# Residue replacements in a minibinder against an L,D-transpeptidase

The target was an L,D-transpeptidase, or possibly one domain of it, from an enzyme family known for cross-linking bacterial cell walls. The binding site consisted mostly of loops, with some strand and helix residues.

Target sequence: MLSELQERYTHKARSLNIKPSARRLFVSIESQTCWLDSDDDPLTRTFRVSTGTRPPSNQEGSNGTPTGLHRIQEKIGGGSRVGTVFKGRVSIGKQYEELDHKDREPNLITTRILWLSGLEPGHNQGPGHDSYERYIYFHGTNHEDKIGEPSSGGCIQLLNTEIIELFDLTTLGDHVYIS

Starting binder, 69 residues: MTQAERKAYLLPVYREAARRLRDIKFFSTSELKDAVREVGGEEMAEEFDRWTEYQEDDKVMILAKKLAQ

Co-folded model of the target and the binder:
Amino acid sequence: MLSELQERYTHKARSLNIKPSARRLFVSIESQTCWLDSDDDPLTRTFRVSTGTRPPSNQEGSNGTPTGLHRIQEKIGGGSRVGTVFKGRVSIGKQYEELDHKDREPNLITTRILWLSGLEPGHNQGPGHDSYERYIYFHGTNHEDKIGEPSSGGCIQLLNTEIIELFDLTTLGDHVYIS
Amino acid sequence: MTQAERKAYLLPVYREAARRLRDIKFFSTSELKDAVREVGGEEMAEEFDRWTEYQEDDKVMILAKKLAQ
């Protein structure tokens, strides 16, 4: 599975005349798995994720996880405590455990945000199908018990400790291939 | 009904509900649903629930703020 994703990524990057990044993330929607492959580390890191509950889709409003070649455009939340809740990409100054029960029922964005932008014009970049304008992130969640199965509105969710690891291992511009 | 179709169906009520909350820095999906109920009644609040199911609370707020501009 990973090797097939790596081949698709290489072919796509070449077709777009884009030089591969030093670190590459591969997301399999089918297996709910993310791999981090780095030129500097022969060990591939593997993370269980949760993607959108709806079928994969690049269409705005679909609630599906978008596919294709992306990059990490922005990183938000460095230094925040585990479980810190973000709204509007800003910390609200509380961990989700500090919220009242009714405010903890929704799927919350916690801990770290890696905000993606698409690199494929007409597919994941552009009006109506732009992953950046759809606010597609890697992020932590208060619903950690659901990690490993589709459980988001399109974002890619990780355990709170694992989104920290992924955040610390990556930098702006690192490629993300989602399939 | 697809989620895109549901969003389009909700849009007039959702926009007005969002405008009622425009001066609040942070609000929840639950607070927005209450505003949707006030504007469009219980049927629209139920459709809002179906549309927002599993969606990140923050993305619901972000979209509402964009509509309220």

All structures and binding effects described here were predicted by computation, and none was measured experimentally.

In the starting model, the binder's main contacts ran from loop residue Y54 into helix 4. Binder E56 reached target H139 and C155, D57 formed a salt bridge with target K87, and K59, I62 and K66 lay against target Y135. Binder Q3 and F26 supplied further contacts. Each mutant was made from, and compared with, the best design so far, called the incumbent.

## 1. T29V+M61F

Given T29V+M61F, the mutant was expected to far surpass the starting design in binding the target. In binder helix 4, M61 had rested against target K87, and F61 reached both K87 and G88. Position 29 in helix 2 made no lasting contact before or after. Elsewhere, binder F26 met target V90, the F27 backbone hydrogen-bonded to target K87, and S28 bonded to target D103, while Q3 lost contacts.

A flat aromatic ring plausibly suited the lysine chain and adjoining glycine, although neither replacement was tested alone. Both were carried forward.

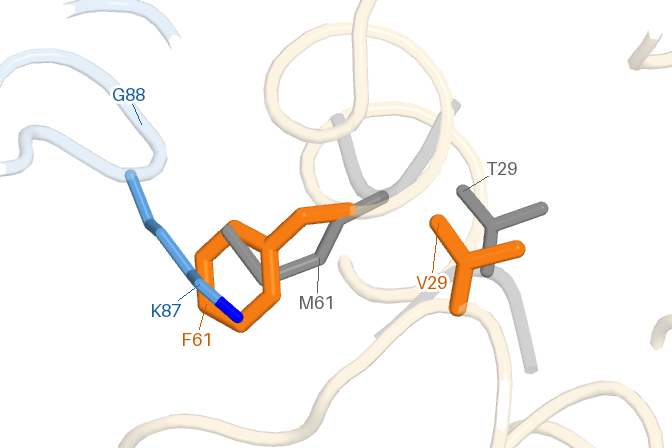
Binder replacements M61F and T29V with target K87 and G88, showing old side chains in gray, new ones in orange and target residues in blue. Only one of the repeated predictions is pictured each time, with dashes for its possible hydrogen bonds; the text goes by what most predictions agree on, which may be fewer bonds.

## 2. K59V+I62W

The predicted verdict on K59V+I62W was a severely impaired binder. Binder K59 and I62 had both leaned on target Y135, with I62 also meeting target G88. The mutant could not be placed reliably, so its contacts were unknown. Valine may have been too short, or tryptophan too bulky. The incumbent stayed.

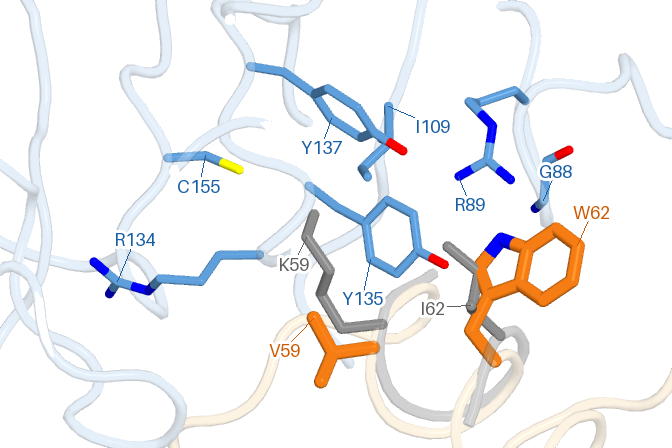
Binder I62W and K59V with target G88, R89, Y135 and nearby residues.

## 3. K59V+F61G

With K59V+F61G, binding was predicted to be much poorer. No dependable bound arrangement emerged. Glycine removed the binder ring that had covered target K87 and G88, and valine shortened the side chain beside target Y135. Both residues also favor helices only weakly, so helix 4 may have suffered. Neither replacement was kept.

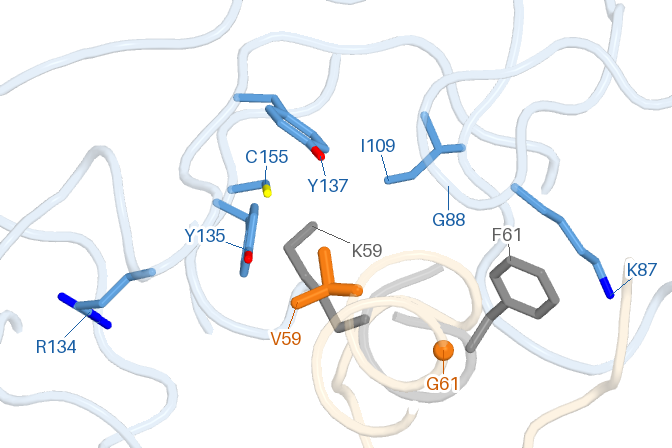
Binder K59V and F61G with target residues including K87, G88 and Y135.

## 4. S28H+K66Y

For modelled binding, S28H+K66Y was essentially inconsequential. Binder loop residue S28 had hydrogen-bonded to target D103, whereas H28 bonded to target K87 and lay against L99 and D103. In helix 4, Y66 lost the bond that K66 had made to target Y135. Binder S30 gained a hydrogen bond to target D103. Gains and losses may have cancelled, and the incumbent was retained.

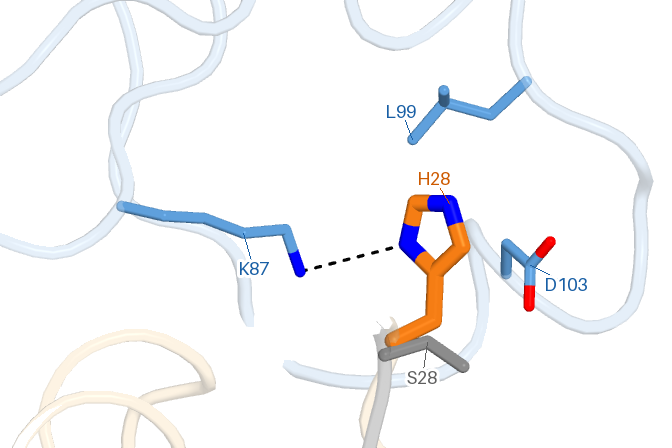
Binder S28H with target K87, L99 and D103.

## 5. Q55L+F61S

The sequence containing Q55L+F61S was predicted to bind far more loosely. Its position on the target was uncertain. Binder loop residue Q55 had only grazed target N63 and G153, whereas F61 had sat against target K87 and G88. Exchanging that ring for a small polar serine seemed the likelier cause, though leucine could have contributed. The mutant was dropped.

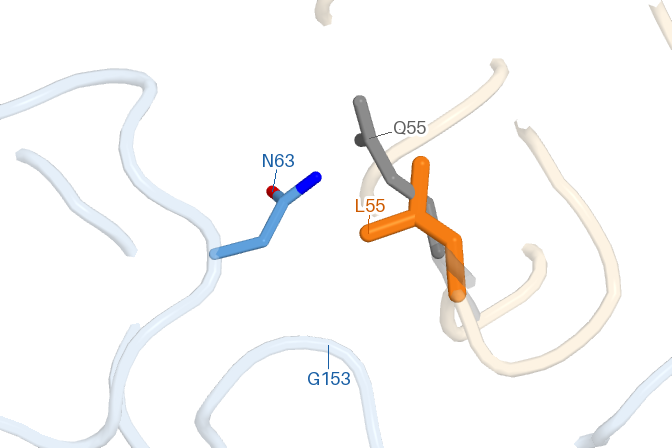
Binder Q55L with target N63 and G153.

## 6. F27P+L63E

Binding was computed for F27P+L63E, which helped greatly. Binder P27 kept the backbone hydrogen bond to target K87, and position 63 in helix 4 had no persistent contact as either residue. Binder Q3 regained contact with target R54 and N63 and hydrogen-bonded to the latter, while F26 lost target V90.

Contacts at the replaced positions did not explain the gain. Proline may have stiffened its loop in a useful shape, or glutamate may have suited the helix surface. Both entered the new incumbent.

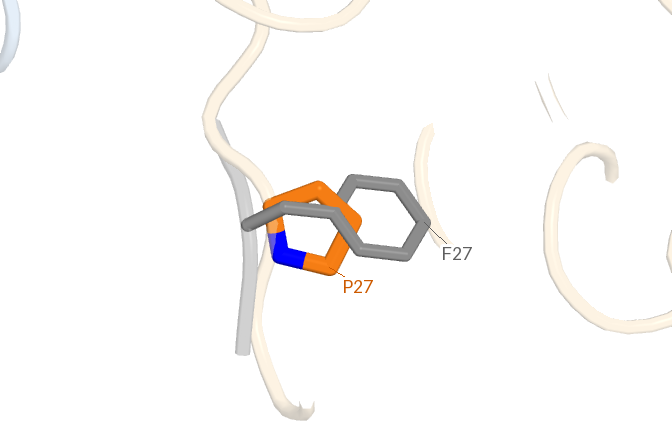
Binder F27P, with no target residue close enough to be drawn.

## 7. E56G+I62V

Given E56G+I62V, the mutant was expected to fall far short of the incumbent in binding. Binder loop residue E56 had fitted against target I109, G153 and C155, hydrogen-bonding to the backbone of the last two. G56 merely brushed target N107. The shorter V62 retained only glancing contact with target G88, R89 and Y135, and binder helix 1 also lost contacts.

New hydrogen bonds from binder Q55 and K59 evidently did not compensate. Losing the glutamate's reach and carboxylate probably mattered, although it was not isolated. The incumbent stood.

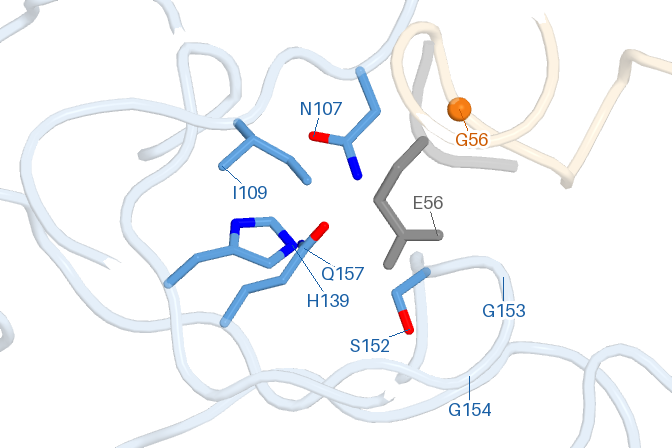
Binder E56G with target residues including N107, I109, H139 and G153.

## 8. Y54H+D57V

For Y54H+D57V, the computed verdict was a greatly impaired binder. Binder Y54 had touched target T53 and shared a backbone hydrogen bond with G153. Binder D57, at the start of helix 4, had paired with target K87, bonded to the N107 backbone and contacted L108. The mutant gave no trustworthy complex, but valine could not have preserved the salt bridge, which offered one explanation. Both replacements were discarded.

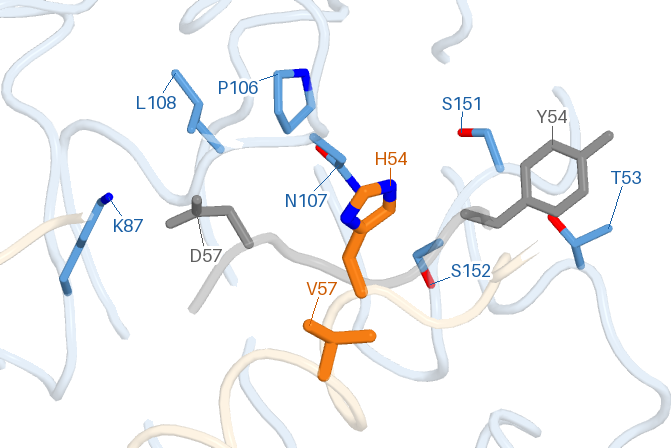
Binder Y54H and D57V, laid onto the incumbent's pose, with target residues including T53, K87 and N107.

## 9. S28H+K59V

With S28H+K59V, predicted binding was much poorer. Binder H28 lay against target L99 and D103 but lacked serine's hydrogen bond. Binder K59 had rested on target Y135 and bonded to its backbone, whereas V59 only skimmed target R134 and Y135. Helix 1 lost contacts, though binder Q55 gained a bond to target N63.

Because S28H had been tolerated in mutant 4, albeit on an earlier background, suspicion fell on valine, whose short side chain cannot donate a hydrogen bond. The incumbent was unchanged.

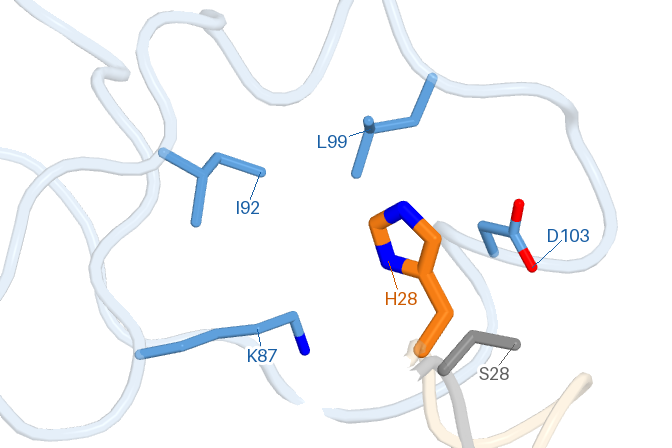
Binder S28H with target K87, I92, L99 and D103.

## 10. Q3M+F61I

For predicted binding, Q3M+F61I was very harmful. In binder helix 1, Q3 had contacted target R54 and hydrogen-bonded to N63, while M3 kept only a faint contact with target R54. Binder I61 lost the ring's hold on target K87 and G88. Hydrogen bonds from binder A4, E56 and D58 also disappeared, although Y54 gained contacts.

Methionine lacked the polar amide, and branched isoleucine probably substituted poorly for a flat ring. Their shares could not be separated, and neither was kept.

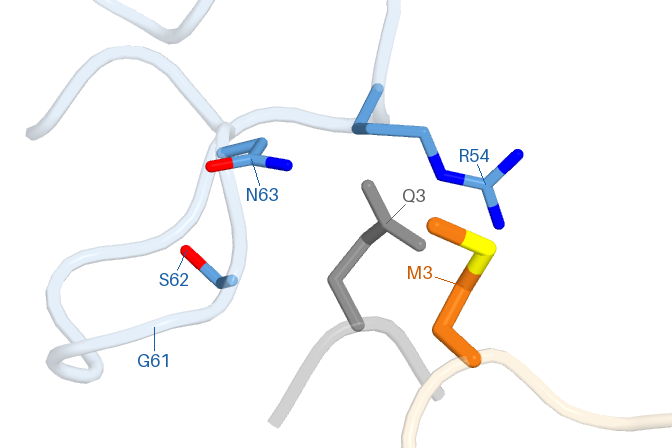
Binder Q3M with target R54, G61, S62 and N63.

## 11. F26R+D57T

The sequence containing F26R+D57T was modelled as binding far more loosely. No reliable placement was found. Binder loop residue F26 had nestled against target K87 and I92, and D57 had paired with that same lysine. Adding a positive charge while removing a negative one plausibly made the binder a poor partner for target K87. The incumbent remained.

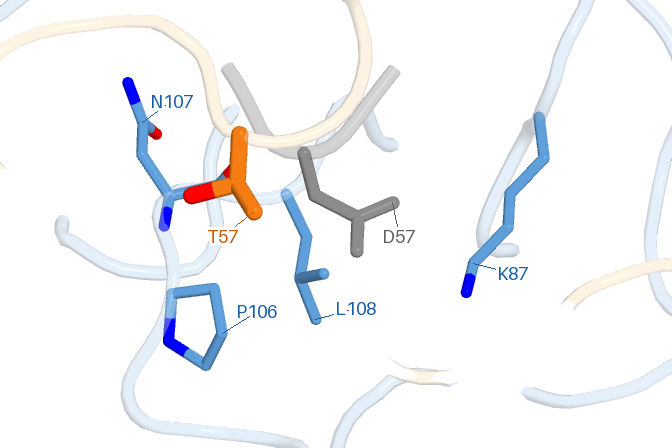
Binder D57T, superimposed on the incumbent's pose, with target K87, P106, N107 and L108.

## 12. S30W+Y54T

Binding was modelled for S30W+Y54T, which hurt it severely. Binder S30 in helix 2 had lightly touched target K102 and D103, and Y54 had lain against target T53. The mutant's complex was too uncertain to interpret. Tryptophan may have crowded the target, or threonine may have lost useful aromatic packing. Neither was carried forward.

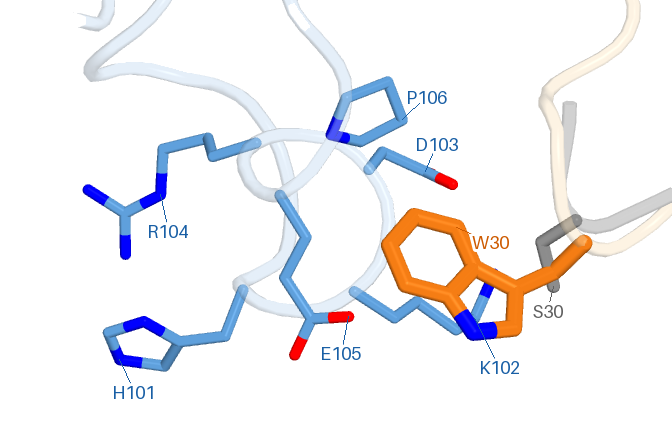
Binder S30W, laid onto the incumbent's pose, with target H101 through P106.

## 13. Y54F+F61Y

Given Y54F+F61Y, the mutant was expected to roughly equal the incumbent in binding. Binder F54 preserved the contact with target T53 and the backbone bond to G153, and Y61 still covered target K87 and G88. Some contacts from binder A4, Q55 and K66 were lost. The rings apparently mattered more than a hydroxyl at either position. The incumbent was kept.

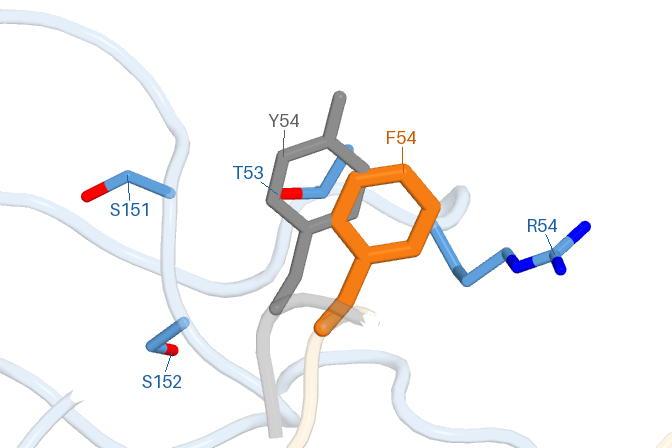
Binder Y54F with target T53, R54, S151 and S152.

## 14. Q3E+E63F

The predicted verdict on Q3E+E63F was an impaired binder. Binder E3 lost glutamine's contacts with target R54 and N63, forming no salt bridge with the arginine despite its opposite charge. Binder F63, like E63, had no regular partner on the target, and contacts from binder A4, Q55 and K66 dropped away. A looser helix 1 or an exposed hydrophobic ring could have been responsible. The mutant was set aside.

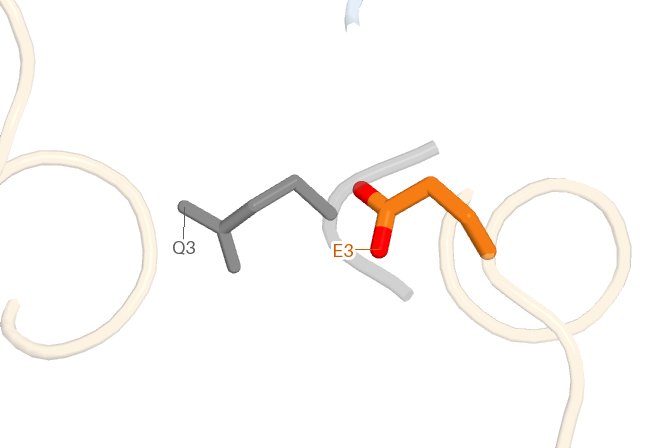
Binder Q3E, with the old binder laid onto the new pose and no target residue near enough to be drawn.

## 15. L11E+K59H

With L11E+K59H, binding was predicted to be better. Binder H59 preserved both the packing against target Y135 and the hydrogen bond to its backbone. Position 11 in helix 1 made no sustained contact in either form. Binder E56 gained packing and a hydrogen bond with target H139, and A4 settled against target G61.

Histidine, unlike valine, could serve as a donor in place of lysine, which probably explained its fit. The improvement could not be assigned to either replacement, and both joined the incumbent.

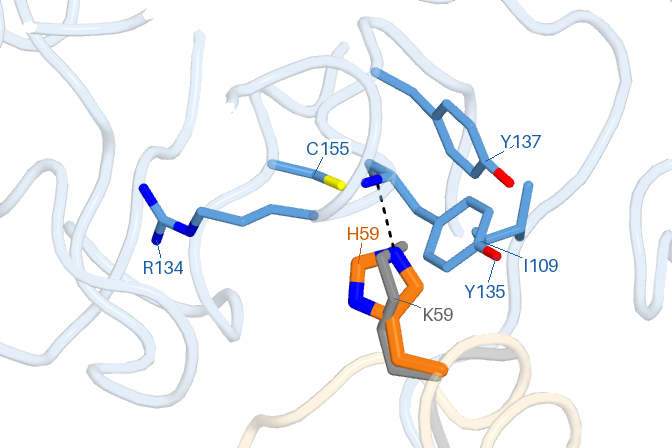
Binder K59H with target I109, R134, Y135, Y137 and C155.

## 16. D57N+F61Y

For computed binding, D57N+F61Y was very harmful. The mutant had no well-defined position on the target. Binder F61 had covered target K87 and G88, as tyrosine also did in mutant 13, so D57N was the stronger suspect. Asparagine resembled aspartate in size but lacked its charge, suggesting that the salt bridge to target K87 mattered. The incumbent stayed.

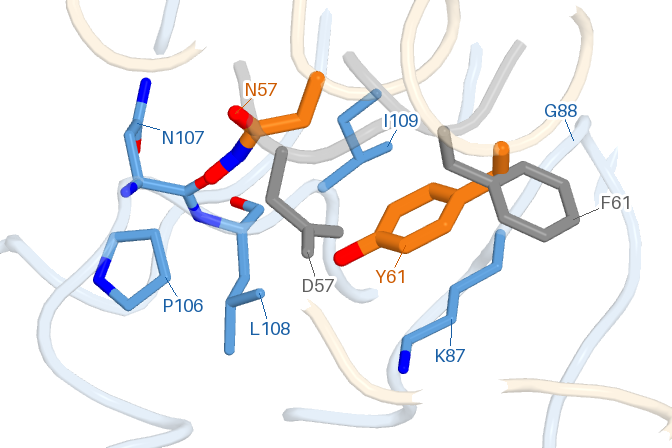
Binder D57N and F61Y with target K87, G88 and P106 through I109.

## The resulting design

The best design overall was mutant 15, which carried L11E+F27P+T29V+K59H+M61F+L63E relative to the start. It was predicted to bind far better than the starting design, and its interface was modelled with confidence.

Final sequence: MTQAERKAYLEPVYREAARRLRDIKFPSVSELKDAVREVGGEEMAEEFDRWTEYQEDDHVFIEAKKLAQ

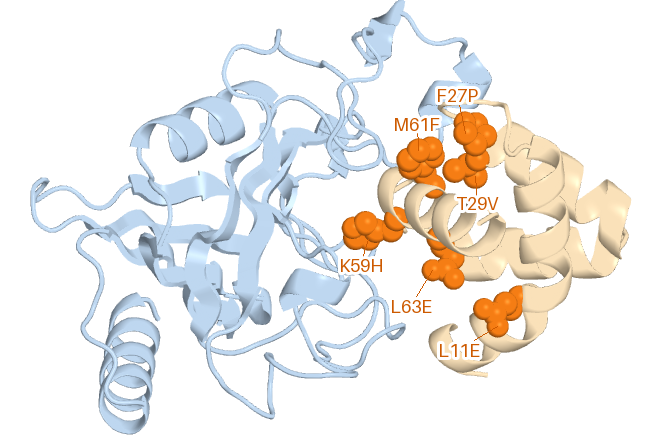
The whole final complex, with the target in pale blue, the binder in pale orange and side chains that differ from the start as orange spheres.

## What the predictions favored

Because replacements came in pairs, preferences at single positions remained inferences. The predictions favored an acidic core on the binder: a long E56 reaching target H139 and the G153 and C155 backbone, a charged D57 pairing with target K87, and D58, never varied, bonding to target G88 and Y137.

Around this core they favored aromatic rings, with phenylalanine or tyrosine at binder 61 over target K87 and G88, either ring at binder 54 beside target T53, and binder F26 against target K87 and I92. Target Y135 was best served by a hydrogen-bond donor at binder 59, histidine or lysine, with isoleucine at binder 62. A neutral amide at binder 3 engaged target R54 and N63. Binder P27, V29, E11 and E63 accompanied gains, but their individual roles were unresolved.

The changes to avoid were those that accompanied weaker predicted binding: removing the charge at binder 56 or 57, placing valine at 59, putting a nonaromatic residue at 61, resizing I62, or replacing Q3. Histidine or threonine at 54, arginine at 26 and tryptophan at 30 also appeared only in disfavored mutants.